Substitutions in a nanobody against an MmcQ/YjbR family protein

Our target was an MmcQ/YjbR family DNA-binding protein from an unclassified Campylobacter, with this sequence: MEAEALIQEIWRRYRAKPEYLWKSAPGFCVFRHEKNKKWFAVLMKGVSVKTLGVEPGAFMSEKTLDILNLKIEPNLGEILRDGKSIIEAYHMNKKHWISVILGVCDEATTYDLIEESYKLTKK

The starting nanobody, numbered sequentially and not by an antibody scheme, was: QLQLVESGGGLVQAGGSMRLSCAASGTIRNYPLGWHRQAPGKQRELVAKIIDDGAAYDDSVKGRFTISRDNTKNTVYLQMNSLKVEDTAVYYCAAADRRRKSGLYWGQGTQVTVSS

This is the structural model for those sequences.
Amino acid sequence: MEAEALIQEIWRRYRAKPEYLWKSAPGFCVFRHEKNKKWFAVLMKGVSVKTLGVEPGAFMSEKTLDILNLKIEPNLGEILRDGKSIIEAYHMNKKHWISVILGVCDEATTYDLIEESYKLTKK
Amino acid sequence: QLQLVESGGGLVQAGGSMRLSCAASGTIRNYPLGWHRQAPGKQRELVAKIIDDGAAYDDSVKGRFTISRDNTKNTVYLQMNSLKVEDTAVYYCAAADRRRKSGLYWGQGTQVTVSS
């Protein structure tokens, strides 16, 4: 899926707008709950394959990927990380977060994981 | 609701082998599957997982344990070889439902006791 379509769908479902918090990373944005201000998703566009440590046979080392960081229950995250479509979280706590590779992870799974992250952060 | 039931545990001498089975009440074909264990006084830990046909293992059991599945019998297995006393624990089967909202199904557990 494309990152722009994801941003629009998150607005449609959760009324959360992207917030761009880093001048040095203009493609990085957060989605947060209005009430408690907690982050439920972090979109990071253009992260290099080399930085992510994804299987090199599928991608060139200079290629970039768009990833979505989501909160996850630790036991579920441990099972789901396959090193291909769902990987160790980039820049976030690796026990409680995962990185979903957009366009590699299927769309239905991606939206179900966004919903789970939203619920886990709602309180 | 997918139900999971473990079997095959018991008492075994160190150096021995044992195979655990986990029967599922429905299809397991598309679930990521795992075996966890919990020793007395310790937290539950992932021992082995299988996603599609790719298996991964905790370092403490790599080379000794093998996870596998039979999709026609809706059963997942853990073959445990060269058992050590520190493998003594309750072993739990788990299935991750990527499509469901709360994430994991667990079995009730089966006791494995390794004696010296």

Every structure and every change in binding described here came from a computational model, and none was measured in an experiment.

The first variant carried A96V in the nanobody's CDR3, where the alanine rested against the target's I79. Predicted affinity decreased. The model could not place this variant on the target with confidence, so there were no contacts to tell us why a modestly larger hydrophobic side chain fared worse here.

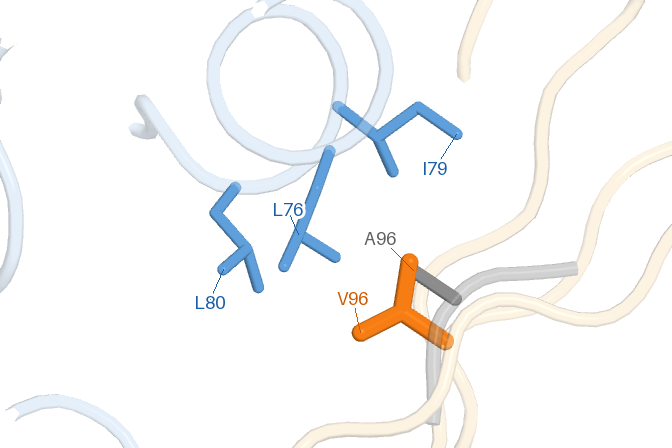
The A96V site, with the old side chain in gray, the new one in orange, and target residues L76, I79 and L80 in blue. In every panel, a dashed line is a polar contact in that particular model; the text follows the consensus of the predictions, so the two can differ.

Next came K49Q, in CDR2. The lysine hydrogen-bonded to the backbone of the target's E78 and R81 and lay against I79. This variant scored below the parent sequence and had no reliable pose. Lysine can offer a charged amino group to several backbone carbonyls at once, and the shorter, neutral glutamine probably could not reproduce that arrangement.

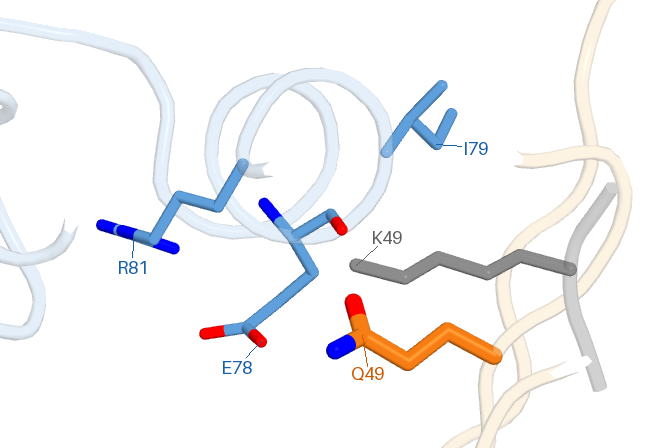
K49Q beside target residues E78, I79 and R81.

A56S changed a CDR2 alanine that had no consistent contact with the target. Predicted affinity was essentially unchanged. The serine found no steady partner either, which likely explains the indifference, and the parent sequence stayed as it was.

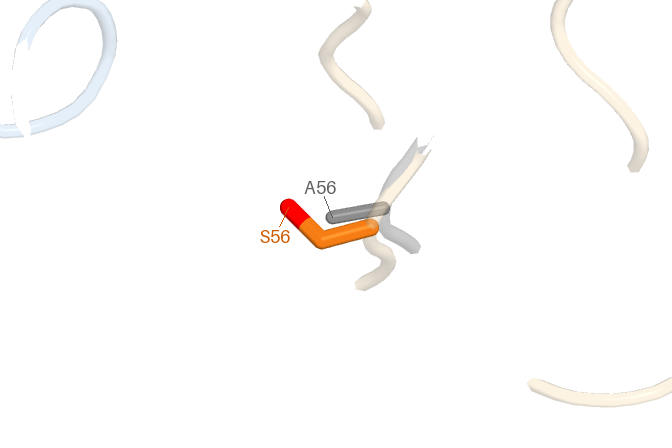
A56S, with no target residue near enough to be drawn.

In CDR1, P32Y replaced a proline that only grazed the target's I79 and L80. The result was a predicted loss, with no dependable placement of the nanobody. Perhaps tyrosine was too bulky for that spot, or perhaps the loop relied on proline's rigidity.

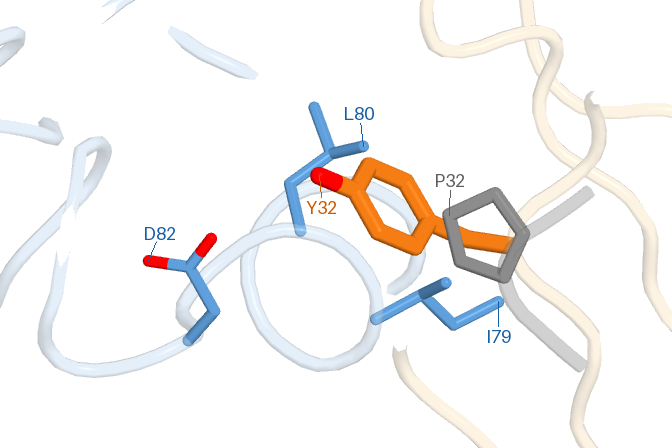
P32Y near target residues I79, L80 and D82.

Back in CDR3, L104T altered a leucine that sat against the target's N75 and L76. The substitution was predicted to diminish binding, and the pose became uncertain. Threonine is shorter, more polar and branched next to the backbone, so it plausibly covered this stretch of helix less well.

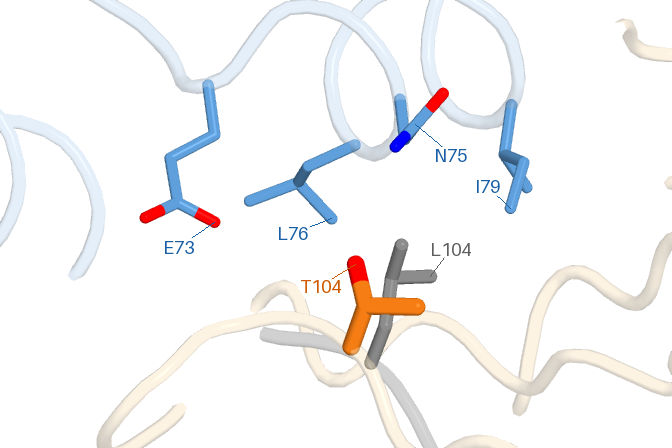
L104T with target residues E73, N75, L76 and I79.

K49G removed the nanobody side chain that reached the backbone of the target's E78 and R81 and leaned on I79. Predicted affinity decreased sharply, and no trustworthy complex emerged. Glycine has nothing with which to replace either the hydrogen bonds or the packing, and its flexibility may have added to the cost.

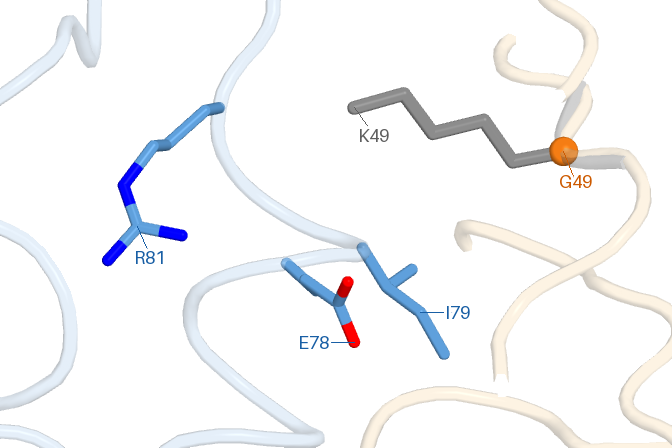
K49G laid onto the parent's pose, with target residues E78, I79 and R81.

The next variant paired K49W with S102M. The nanobody's lysine held those same backbone hydrogen bonds, while its S102, in CDR3, just brushed the target's E116. The pair scored far below the parent sequence and could not be placed reliably. Given the other substitutions at 49, losing the lysine was the natural suspect, although the methionine's effect could not be separated out.

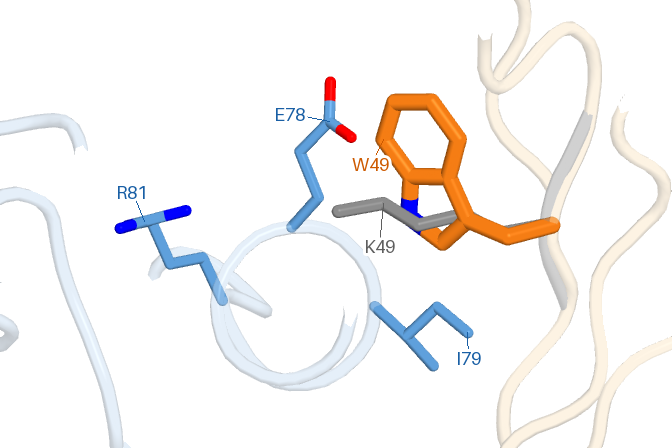
K49W superimposed on the parent's pose, with target residues E78, I79 and R81.

I51Y put an aromatic ring in CDR2, where isoleucine touched the target's D82. It scored about level with the parent sequence and was not kept. The tyrosine made no lasting contact, but elsewhere the nanobody's D53 gained a salt bridge to the target's K84, and its R100 and S102 gained hydrogen bonds to the target's D112. Its K101 also no longer sat near the like charge of the target's K119. These gains may have offset the lost packing, but notice that new contacts alone did not guarantee a better prediction.

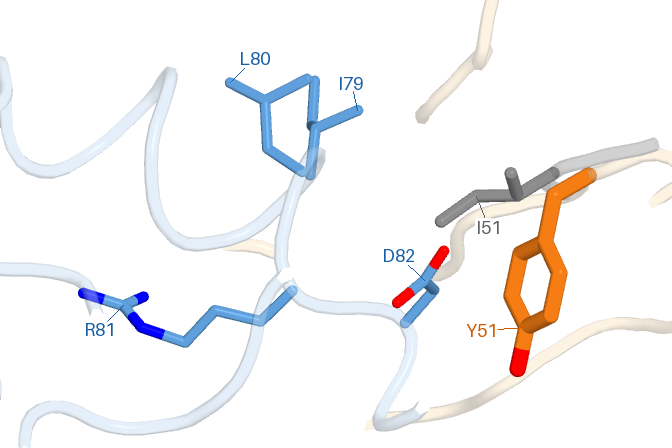
I51Y alongside target residues I79, L80, R81 and D82.

R29S was then combined with A96V. The CDR1 arginine had no stable contact, and the alanine lay on the target's I79. This gave a predicted loss and an unresolved pose. The outcome resembled that of A96V alone, so removing the arginine apparently offered no rescue.

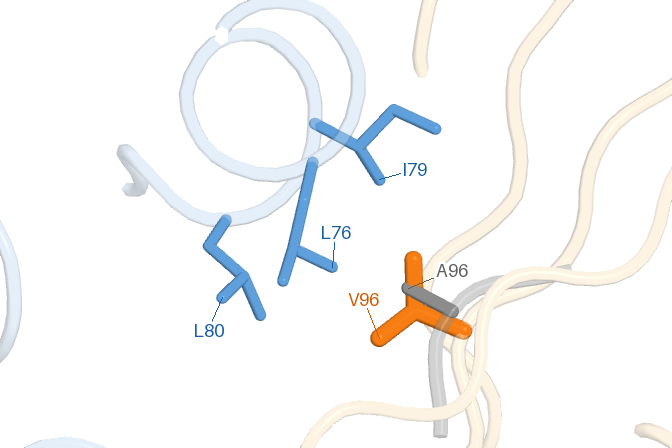
A96V, from the variant also carrying R29S, with target residues L76, I79 and L80.

A96V was also combined with S102L, changing the alanine on the target's I79 and the serine at the fringe of its E116. Predicted affinity increased greatly, and this variant became the parent sequence. The nanobody's V96 now met the target's L76, I79 and L80, while L102 lay against L76, D112 and L113. Its R98 gave up packing against the target's L80 and T109.

The likely reason is that the two new side chains together covered a hydrophobic patch spanning two helical segments. Since A96V alone had been a predicted loss, the leucine made the difference in this pair, though we cannot say how it would have done without the valine. A substitution that disappoints by itself can still belong to a good combination.

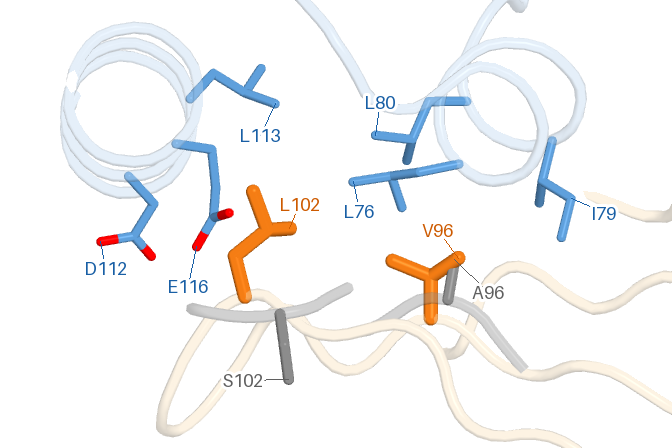
A96V and S102L among target residues L76, I79, L80, D112, L113 and E116.

On this new parent sequence came K49N with I51Y. The lysine still bonded to the backbone of the target's E78 and R81 and touched I79, and the isoleucine contacted L80 and D82. The combination was predicted to diminish binding. N49 kept only the bond to E78, while Y51 hydrogen-bonded to the backbone of I79 and R81 and rested on D82. The salt bridge from the nanobody's D53 to the target's K84 appeared again, but its H36 lost the target's I79 and its L104 lost the target's L76. Because I51Y had been neutral on the earlier parent, the short, uncharged asparagine was the likelier cause.

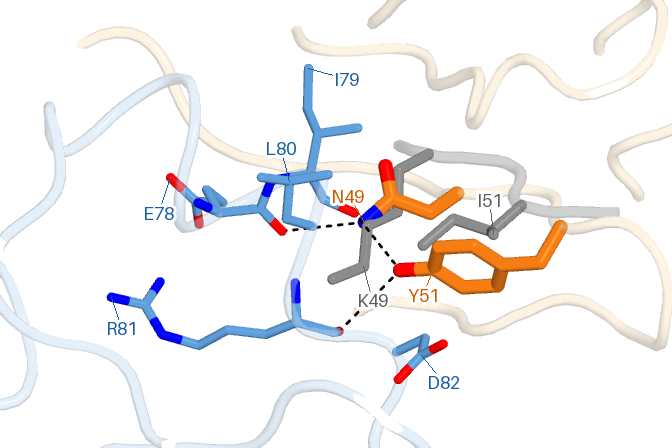
K49N and I51Y with target residues E78, I79, L80, R81 and D82.

P32L and V96I came together, replacing the proline that skimmed the target's I79 and L80 and the valine seated on L76, I79 and L80. This variant scored below the parent sequence. Both new residues kept the same partners, and the nanobody's I51 lost touch with the target's D82. The extra bulk thus reached nothing new and may have nudged CDR2 aside, though either substitution could have been responsible.

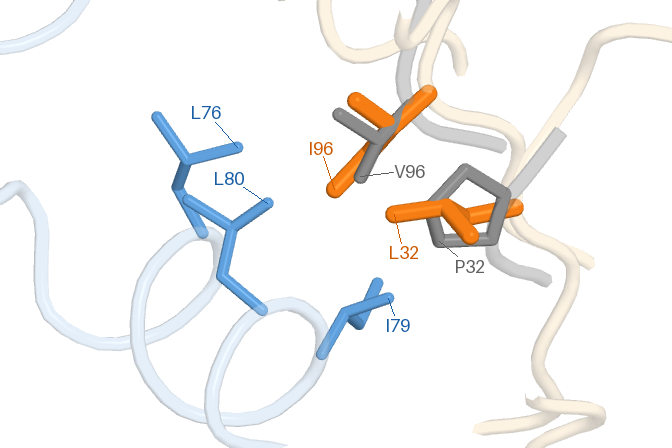
P32L and V96I next to target residues L76, I79 and L80.

R98P changed a CDR3 arginine that by now made only glancing contact with the target's T109. It brought a predicted gain and was carried forward. The proline had no steady contact of its own. However, the nanobody's K101 left the vicinity of the target's positively charged K119 and settled against D112, while V96 lost its contact with the target's L80. Proline restricts the backbone, so it may have favored a loop shape that gave K101 a more suitable neighbor.

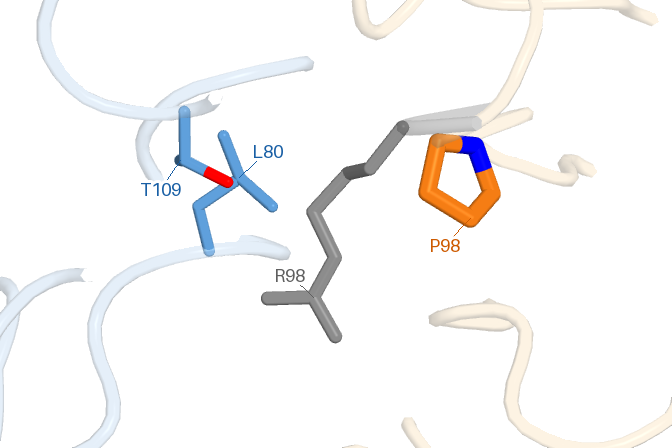
R98P with target residues L80 and T109.

L102Y and L104P then replaced two CDR3 leucines, the first lying on the target's D112 and L113 and the second on N75 and L76. The predicted loss was large, and the model found no convincing pose. Tyrosine may have fitted poorly, and proline may have both removed packing and distorted the loop, but this variant could not distinguish those effects.

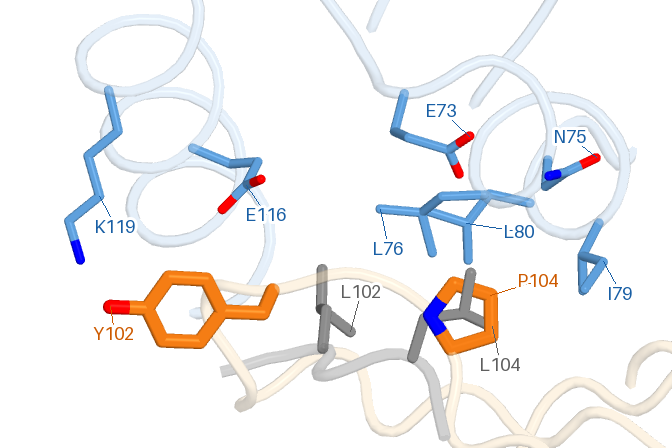
L102Y and L104P with target residues including N75, L76, I79, L80 and E116.

Another pair was D52G with R99S. The CDR2 aspartate sat close to the target's D82, which is also negative, and the CDR3 arginine had no regular partner. These substitutions were predicted to boost binding, and both entered the parent sequence. Neither new residue made a persistent contact. Relief of the repulsion between the aspartates is a plausible explanation, although neither substitution was tested alone and R99S may have contributed.

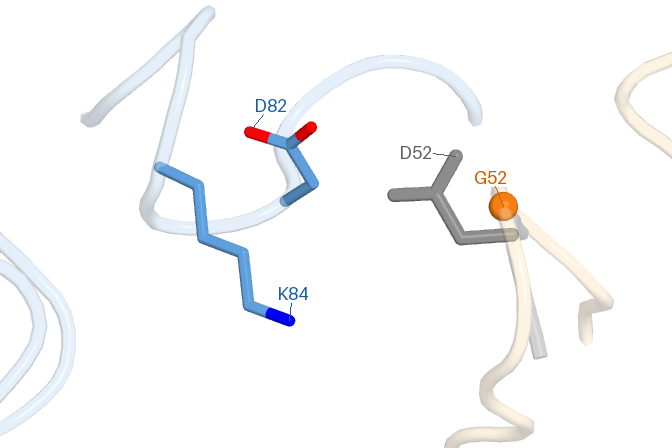
D52G near target residues D82 and K84.

D53E and L104I were both chemically conservative. The CDR2 aspartate had no steady contact in this parent, and the leucine covered the target's N75 and L76. Predicted affinity decreased steeply. Yet I104 touched the same residues, E53 remained unengaged, and the nanobody's L102 even added a contact with the target's T109, so the contacts did not explain the result. One possibility is that position 104 disfavors branching next to the backbone, a feature isoleucine shares with threonine.

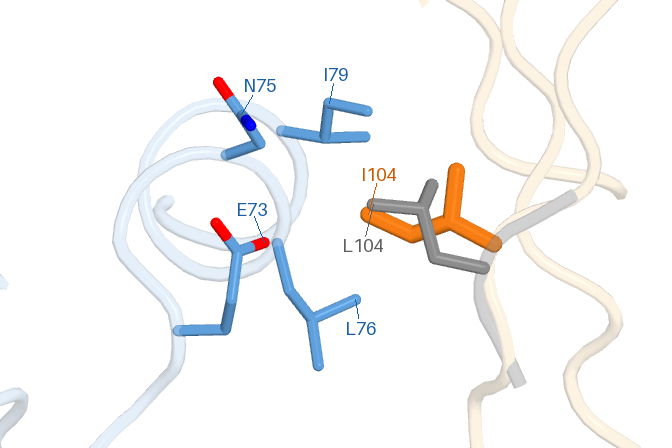
L104I beside target residues E73, N75, L76 and I79.

D53Q and L104N changed the same two residues, the unengaged aspartate and the leucine on the target's N75 and L76. The variant scored far below the parent sequence, with no well-defined pose. A small polar amide was probably a poor replacement for leucine's hydrophobic surface, in keeping with L104T, though a cost from D53Q could not be excluded.

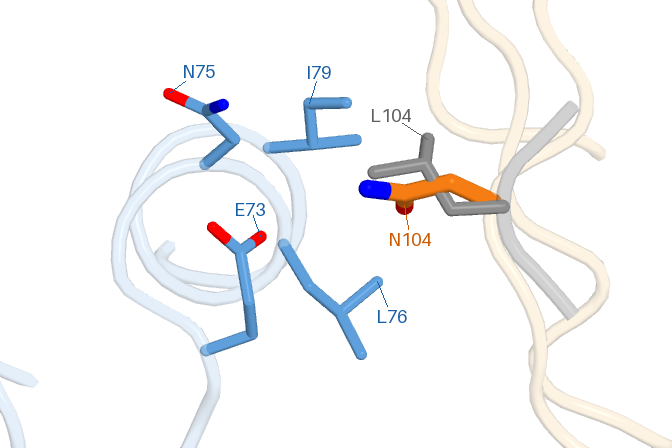
L104N beside target residues E73, N75, L76 and I79.

Y31L replaced a CDR1 tyrosine that made no sustained contact with the target. The outcome was a predicted loss. The leucine did not engage the target either, but the nanobody's K101 lost its contact with the target's D112. The effect was presumably indirect, with the tyrosine perhaps helping to support the shape of CDR3.

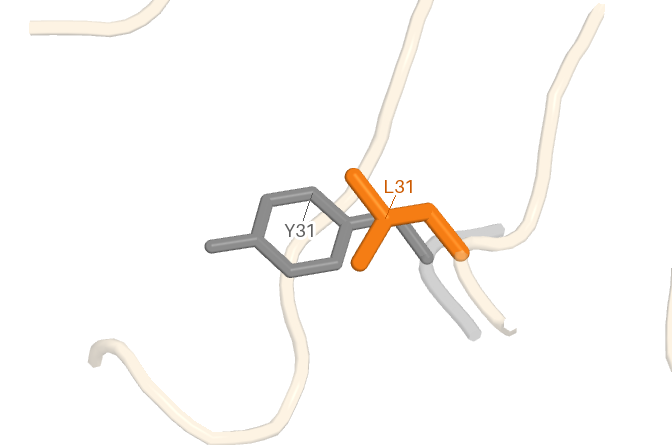
Y31L, with no target residue close enough to appear.

The best design overall therefore carried D52G, A96V, R98P, R99S and S102L. It scored far above the starting nanobody, and its interface was predicted with confidence. Its sequence was: QLQLVESGGGLVQAGGSMRLSCAASGTIRNYPLGWHRQAPGKQRELVAKIIGDGAAYDDSVKGRFTISRDNTKNTVYLQMNSLKVEDTAVYYCAAVDPSRKLGLYWGQGTQVTVSS

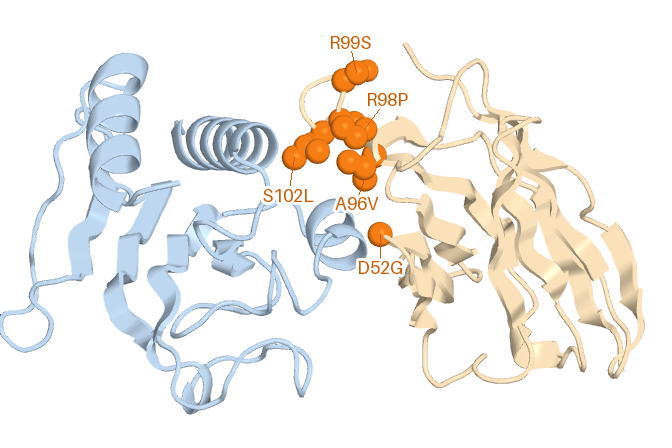
The whole final complex, with the target in pale blue, the nanobody in pale orange, and the side chains that differ from the start as orange spheres.

So what did this target want from a binder? The predictions favored aliphatic side chains from CDR3 over its helical surface: valine at 96 on the target's L76 and I79, in company with leucine at 102 on D112 and L113, and leucine at 104 on N75 and L76. They also favored lysine at the nanobody's position 49, long enough to hydrogen-bond to the backbone of the target's E78 and R81. Around that core, the nanobody's P32 and I51 met the target's L80, with I51 also on D82, and its K101 lay against the target's D112. Framework residues H36, L46 and W106 touched the target's I79, E78 and N75 respectively, though they were never varied. At the margins, the predictions preferred proline at the nanobody's position 98, and glycine at 52 together with serine at 99.

As for what to avoid, every variant that replaced the nanobody's K49 or L104 gave a predicted loss, as did those with larger residues at 32 or with leucine in place of Y31. The predictions also hinted that like charges are best kept away from the target's D82 and K119. Above all, they favored a close hydrophobic fit beside a lysine that could reach the target's backbone.